Mutating a nanobody against the copper resistance protein CopC

Target, CopC from a Methylocystaceae bacterium: MRGATPVQELSAPSRPSPRTQRPILLAHAIVVRTSPAQSGFAAADLGKVEVWYDAGIRDAFVALAVVSATGERVDKRDAAIDSADPAHVSVSVNPLTPGKYTARYRALSADGHLVSGSWEFEVRP

Starting nanobody: DVQLVESGGGLVQPGGSLRLSCAASGDISRIQNMGWYRQAPGKQRELVATIDRFDDADYADSVKGRFTISRDNAKNTVYLQMNSLRPEDTAVYYCNAQRQIGPGTTRDYWGQGTLVTVSS

In silico complex, binder last:
Amino acid sequence: MRGATPVQELSAPSRPSPRTQRPILLAHAIVVRTSPAQSGFAAADLGKVEVWYDAGIRDAFVALAVVSATGERVDKRDAAIDSADPAHVSVSVNPLTPGKYTARYRALSADGHLVSGSWEFEVRP
Amino acid sequence: DVQLVESGGGLVQPGGSLRLSCAASGDISRIQNMGWYRQAPGKQRELVATIDRFDDADYADSVKGRFTISRDNAKNTVYLQMNSLRPEDTAVYYCNAQRQIGPGTTRDYWGQGTLVTVSS
Repeated sequence: MRGATPVQELSAPSRPSPRTQRPILLAHAIVVRTSPAQSGFAAADLGKVEVWYDAGIRDAFVALAVVSATGERVDKRDAAIDSADPAHVSVSVNPLTPGKYTARYRALSADGHLVSGSWEFEVRP
Repeated sequence: DVQLVESGGGLVQPGGSLRLSCAASGDISRIQNMGWYRQAPGKQRELVATIDRFDDADYADSVKGRFTISRDNAKNTVYLQMNSLRPEDTAVYYCNAQRQIGPGTTRDYWGQGTLVTVSS
């Protein structure tokens, strides 16, 4: 089922209830899986990069981009939410040369809070 | 930690313009994303505009074509240019920054807010 550890610590900007110190967790999207895995490896024929959240995200403000070690963007700018799984986002990549890459993500959670972050992976021959 | 200071709010007539500023200071080297939220009285806070460290911006549908977010990297400042303002844009506007604090982990920072009132 759900096996993820929360990847973000969040606080509300104004006027939480006096006894509430955290936003409601189910309202904030948390990354639960990535492909390639965080700090993991991929083959050079990798065709896409993917992220899964613990809850469905809104179809606004979504982004997933891949950047090479030299800072060059290498994804095809076609990030989209999976039509069958509103918690799953993927982006296509051109064939990648061996090296380290950073995937960057952005998503608007159901409670209207933007979450963002990145992870690294390596492409090997 | 990161400190955010907003400025530029005020009273303006419908059709007018304002420019909000948000200056970031402190431990800013790992800020991945900045943006503006707004909250009108009695309403939930909503994301208005966001910009990442690559200057890739996005907007709520309600403000597209009227608002522009931009970034001055030398001053660590993000701006929101608000044109063609309408009464429904009246809200407290909050600057947000998301700073990477570990692998796959970010933390949010918020300003205290600046009031924008659009009224004749």

The site is mostly β-strand, with adjoining loops. Target Phe61, Leu108 and Leu114 offer a hydrophobic surface, Arg73, Arg104 and Arg106 supply positive charge, and His113 and Ser116 provide hydrogen-bonding partners. Every structure here is computed, and each binding outcome is judged from those models rather than measured.

Numbering is sequential along each chain, not by an antibody scheme. Mutations are always in the binder, and each variant is built on and compared with the incumbent, the best design so far.

Binder Asp58, in CDR2, rests against target Phe61. What does Asp58Tyr do?

Prediction: A large loss in silico, with no reliable pose. An aromatic partner for Phe61 looks reasonable, but this spot may need aspartate's charge or compact shape.

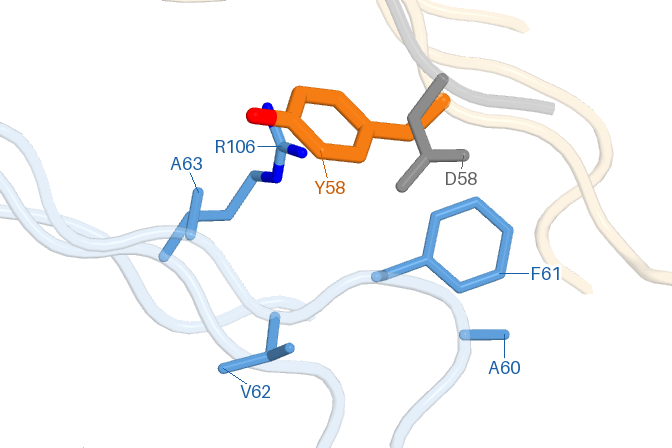
Asp58Tyr near target Phe61 and Arg106, with the old side chain gray, the new one orange and target residues blue. The close-ups each come from a single predicted structure, whose polar contacts are dashed; the text follows the consensus of the predictions, so the two can differ.

Binder Asn33, in CDR1, grazes target Arg106, Leu114 and Ser116. How does Asn33Gly/Asp58Thr fare, which also alters the Phe61 contact?

Prediction: It is expected to bind far worse and finds no convincing pose. Both replacements of Asp58 remove a charge, a possible common cause, though Asn33Gly may contribute.

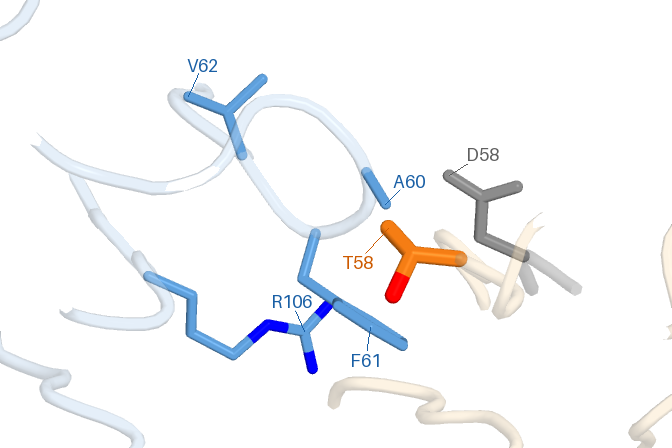
Asp58Thr beside target Phe61, Val62 and Arg106.

In CDR2, Phe54 lies against target Arg104, and Tyr59 brushes target Phe61. What follows from Phe54Asn/Tyr59Leu?

Prediction: A large computed loss. Asn54 contacts target Ala65 and hydrogen-bonds with Arg73 and Arg104, but the pose shifts, breaking bonds from binder Tyr37 to target Leu114 and binder Asp108 to target His113. The new contacts apparently cannot compensate.

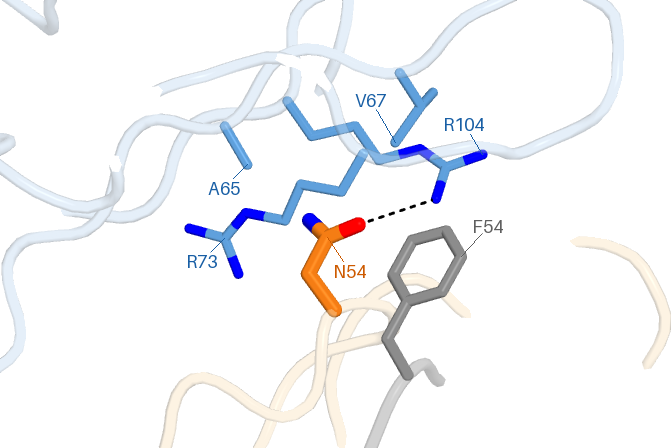
Phe54Asn among target Ala65, Arg73 and Arg104.

Binder Asp52 forms a salt bridge with target Arg106. What happens with Asp52Glu/Tyr59Glu, which lengthens that acid and adds another near target Phe61?

Prediction: It underperforms badly in silico. Glu52 keeps the bridge and others form, but binder Leu47 leaves target Leu108, and binder Asp56 loses its backbone hydrogen bond to Arg106. Extra charge pairs seem not to offset the altered fit.

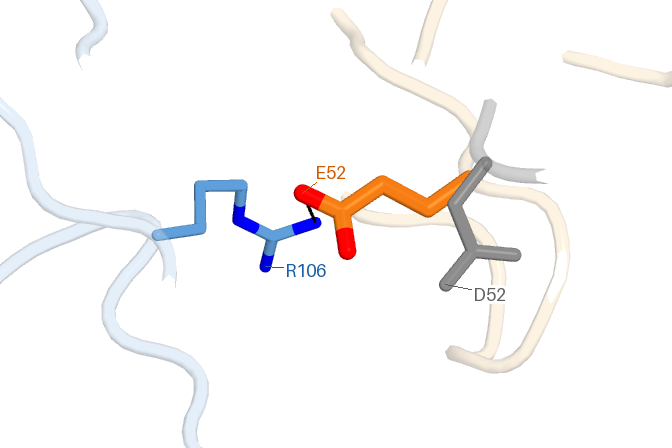
Asp52Glu beside target Arg106.

Binder Asp56 pairs with target Arg73, while its backbone bonds to target Arg106. What is the effect of Asp56Lys?

Prediction: Binding is modelled as far worse, without a dependable pose. The nearby target arginines plausibly repel lysine.

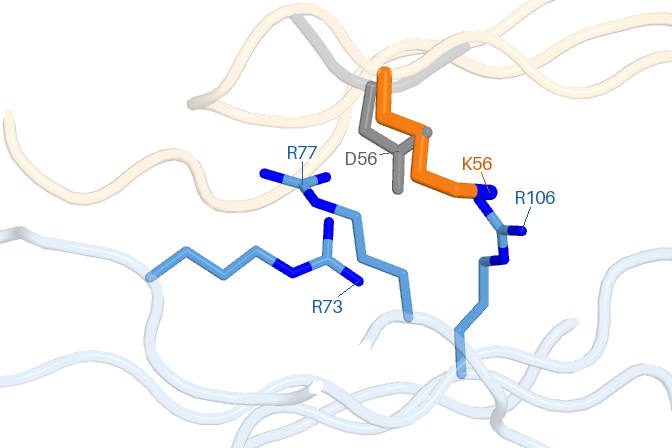
Asp56Lys with target Arg73, Arg77 and Arg106.

Binder Thr106, in CDR3, skims target Ser116 and Gly117. How does Phe54Gln/Thr106Leu compare, which also replaces the ring against target Arg104?

Prediction: A large predicted loss, and no trustworthy pose. Both polar replacements of Phe54 accompany losses, suggesting the ring matters, but neither is tested alone.

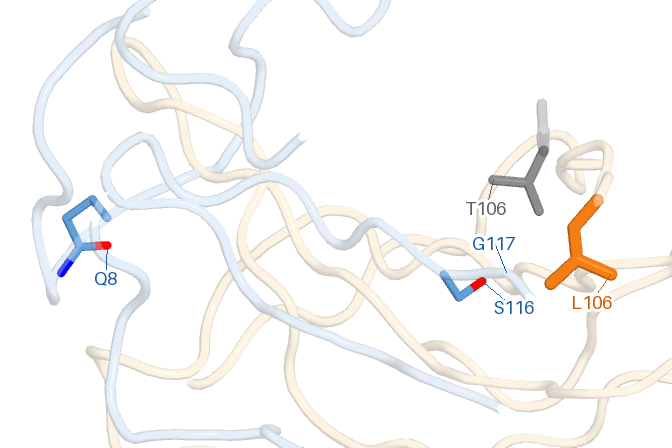
Thr106Leu near target Ser116 and Gly117.

Neither binder Arg53 nor Thr105 touches the target consistently. What comes of Arg53Gly/Thr105Arg?

Prediction: It is expected to bind much worse, in a different pose. Gly53 lightly meets target Phe61, Val62, Ala63 and Arg106, while Arg105 finds no steady partner. Glycine may loosen CDR2, but the contacts leave the cause unclear.

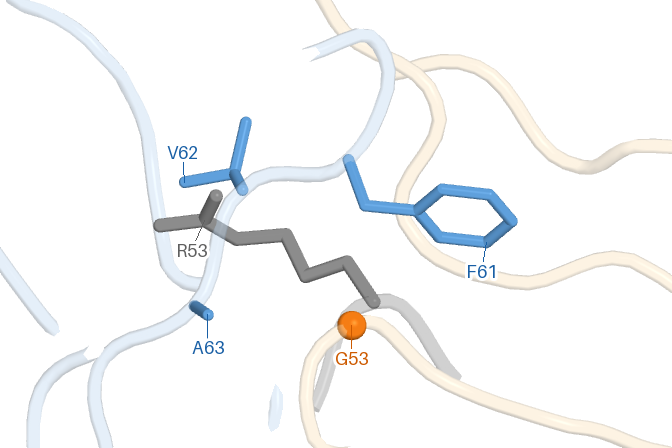
Arg53Gly near target Phe61, Val62 and Ala63, with the old binder overlaid on the new pose.

Binder Asp52 and Asp56 bridge to target Arg106 and Arg73, respectively. What does Asp52Ser/Asp56Tyr yield?

Prediction: A large loss in silico, with the pose unresolved. Removing two acids probably weakens attraction to this basic patch.

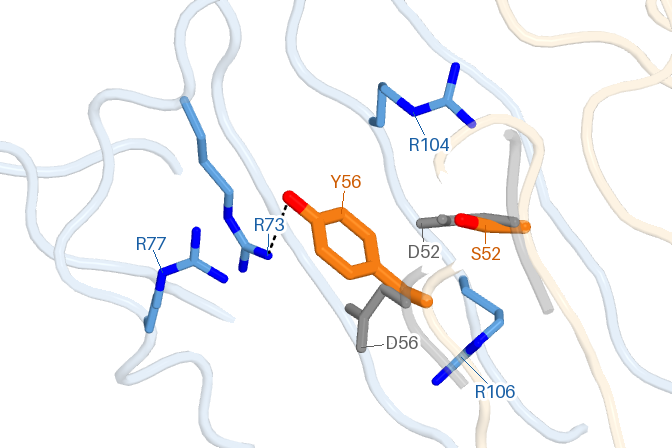
Asp52Ser/Asp56Tyr with target Arg73, Arg77, Arg104 and Arg106.

Gln32 in CDR1 and Arg107 in CDR3 lack steady target contacts. How does Gln32Asn/Arg107Glu fare?

Prediction: It outperforms the starting design in silico and becomes the incumbent. Asn32 grazes target Ser116 and Gly117, while Glu107 has no steady contact. As the pose shifts, binder Asp58 replaces Asp52 in bridging to target Arg106, and binder Asp56 trades its earlier bonds for a bridge to that same arginine. A more negative binder may suit this site, but neither mutation can be credited separately.

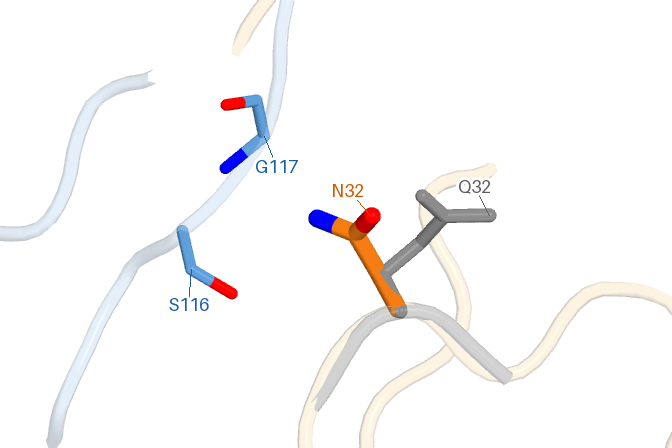
Gln32Asn near target Ser116 and Gly117, with the old binder overlaid on the new pose.

In CDR3, Gln98 now hydrogen-bonds to target His113, Ser116 and the Leu114 backbone, and Gln100 to target Tyr105 and the Ser118 backbone. What does Gln98Thr/Gln100Leu do?

Prediction: A large computed loss. Both positions retain only glancing contacts, and the salt bridge from binder Asp56 and hydrogen bond from binder Asp108 disappear. The glutamines probably anchor the loop to the target strands.

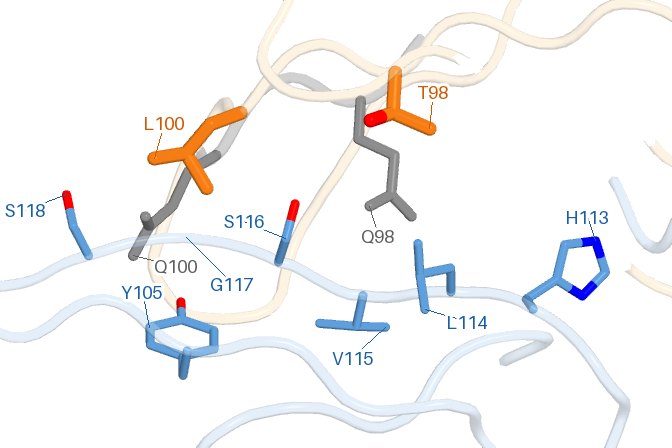
Gln98Thr/Gln100Leu with target Tyr105, His113, Leu114, Ser116 and Ser118.

What about Gln100Asn alone, which shortens the side chain reaching target Tyr105 and Ser118?

Prediction: It is predicted to bind far worse. Asn100 only brushes Ser118, and both hydrogen bonds are gone, suggesting that the amide needs glutamine's reach.

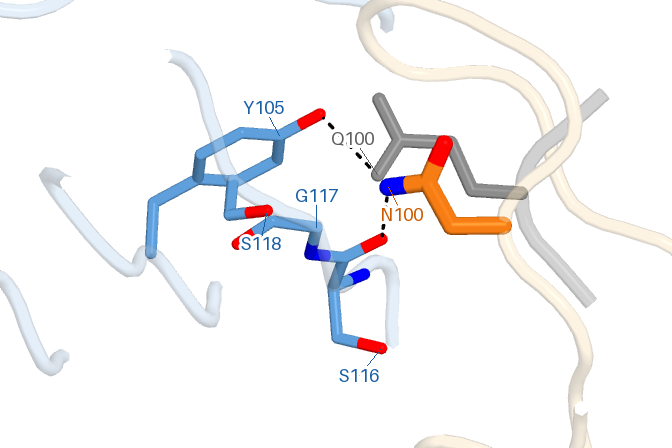
Gln100Asn near target Tyr105 and Ser118.

Binder Asp56 bridges to target Arg106, and binder Pro103 skims target Val31 and Gln38. How does Asp56Tyr/Pro103Thr compare?

Prediction: It underperforms in silico. Tyr56 leans on target Arg104, while Thr103 contacts Val31 and hydrogen-bonds to Gln38. Losing the salt bridge, proline's rigidity or both may outweigh these additions.

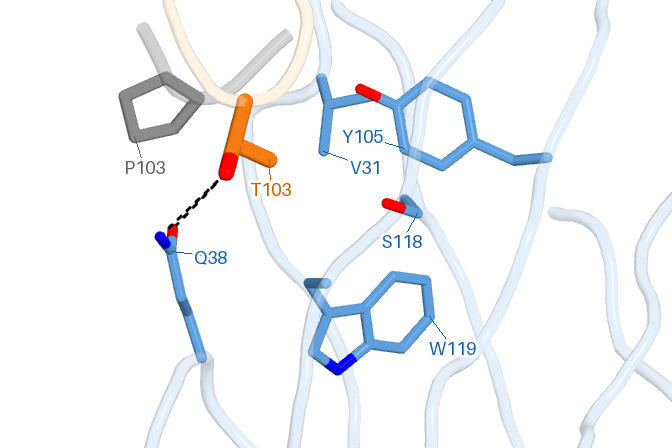
Pro103Thr near target Val31, Gln38 and Trp119.

The backbone of binder Gly104, in CDR3, hydrogen-bonds to target Tyr105. What follows from Gly104Phe?

Prediction: A predicted gain, making this the incumbent. Phe104 nestles among target Val31, Thr34, Gln38, Tyr105 and Trp119. Binder Pro103 now presses against Gln38 and Trp119 and bonds to Tyr105 through its backbone. The ring likely buries a partly hydrophobic surface that glycine cannot cover.

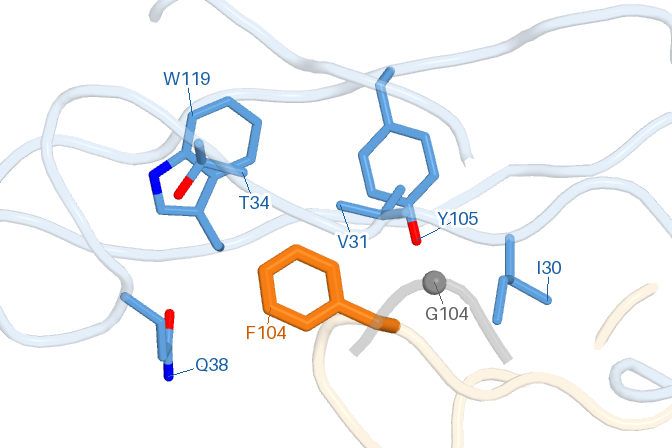
Gly104Phe among target Val31, Thr34, Gln38, Tyr105 and Trp119.

Binder Ile28, in CDR1, has no persistent target contact. What does Ile28Thr do?

Prediction: Computed binding is essentially unchanged, so the incumbent stays. The pose shifts, but Thr28 also lacks a steady partner, which probably explains the indifference.

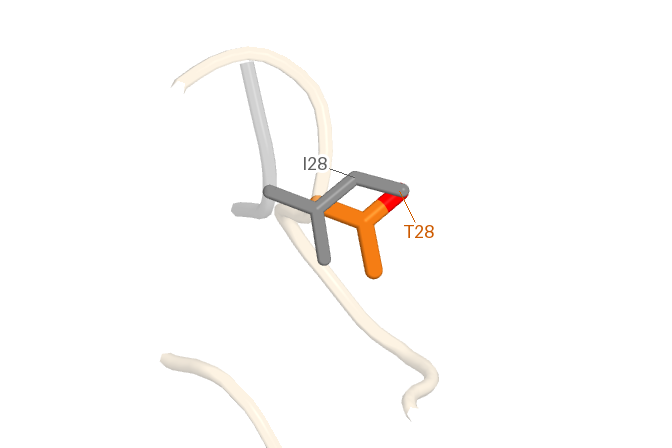
Ile28Thr, with no target residue near enough to draw.

Binder Asn33 grazes target Leu114 and Ser116, and binder Thr106 grazes that same serine. What comes of Asn33Lys/Thr106Ser?

Prediction: It underperforms severely in silico, with no credible pose. Lysine may crowd the interface or repel target Arg106. Since the Asn33Gly variant also loses, asparagine may fit particularly well, although both variants carry a second mutation.

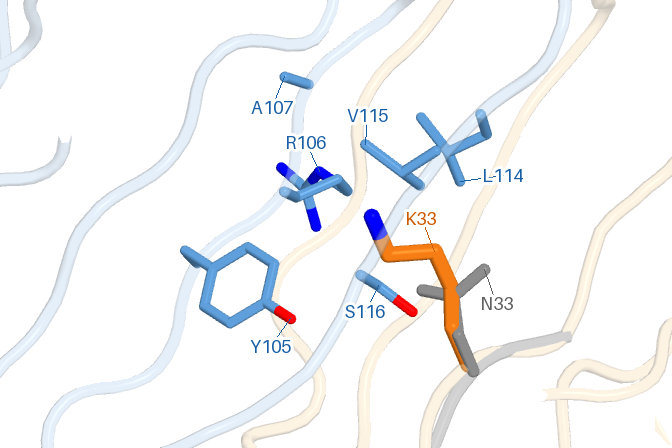
Asn33Lys near target Arg106, Leu114 and Ser116, with the variant overlaid on the earlier pose.

Binder Asn32 now hydrogen-bonds to target Ser116, while binder Ile101 has no steady contact. How does Asn32Tyr/Ile101Leu fare?

Prediction: It is predicted to bind better and takes over as incumbent. Tyr32 lies along target Ser116, Gly117 and Ser118 and hydrogen-bonds to the Gly117 backbone, where the absence of a side chain may leave room for a ring. Leu101 makes no lasting contact, so tyrosine is the likelier contributor, though it is not isolated.

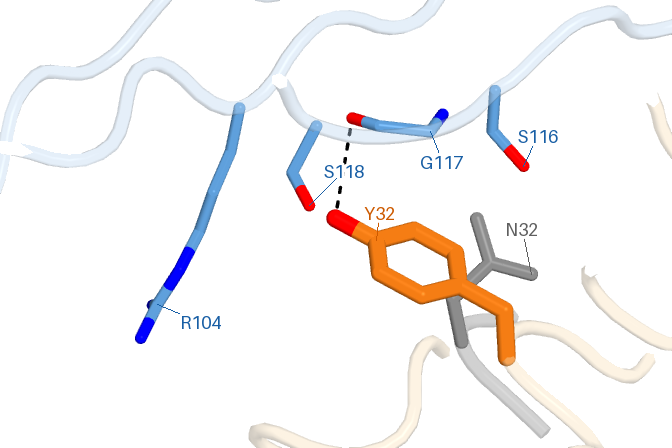
Asn32Tyr beside target Ser116, Gly117 and Ser118.

Binder Tyr32 bonds to target Gly117, and binder Phe104 covers the patch around target Tyr105 and Trp119. What happens when Tyr32Phe/Phe104Tyr removes one hydroxyl and adds another?

Prediction: A loss in silico. Phe32 stays against the strand but loses its hydrogen bond. Tyr104 touches target Val31 and bonds to Thr34, yet gives up Gln38, Tyr105 and Trp119. Either change could be responsible.

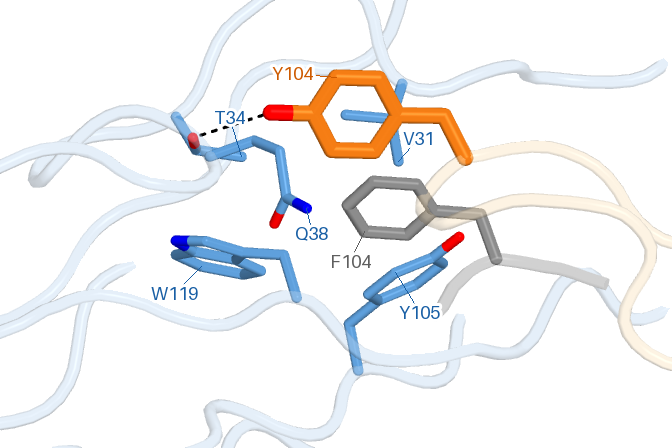
Phe104Tyr with target Val31, Thr34, Tyr105 and Trp119.

The best design overall carries Gln32Tyr/Ile101Leu/Gly104Phe/Arg107Glu and is predicted to bind far better than the start, with a confidently modelled interface.

Final nanobody: DVQLVESGGGLVQPGGSLRLSCAASGDISRIYNMGWYRQAPGKQRELVATIDRFDDADYADSVKGRFTISRDNAKNTVYLQMNSLRPEDTAVYYCNAQRQLGPFTTEDYWGQGTLVTVSS

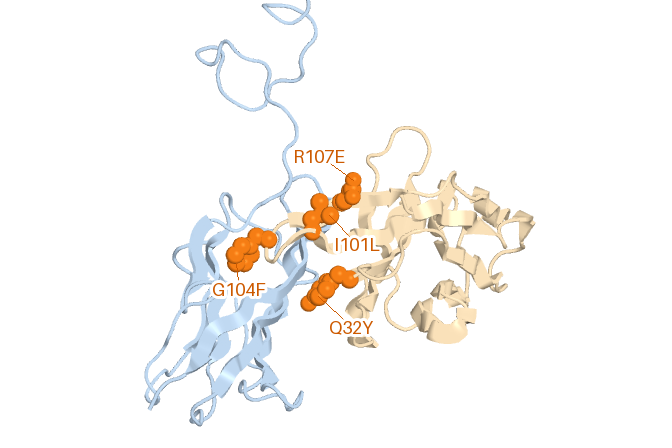
The final complex, with the target pale blue, the binder pale orange and side chains that differ from the start as orange spheres.

The predictions favor a binder with acids at 56 and 58 facing target Arg106, a nonpolar ring at 104 against target Tyr105 and Trp119, and a hydrogen-bonding ring at 32 over target Gly117. They also favor keeping binder Phe54 against target Arg104, and long amides at binder 98 and 100, although Gln100's bonds are not among the final design's main contacts. Binder Leu47, Thr50 and Ala60 cover target Phe61, while binder Tyr37 and Asp108 bond to target Leu114 and His113, though none of these is varied.

The predictions argue against positive charge near the target arginines, shortening the CDR3 glutamines, and trading ring packing for extra polar contacts. Less directly, they discourage replacing binder Asn33 or Arg53, however little these touch the target.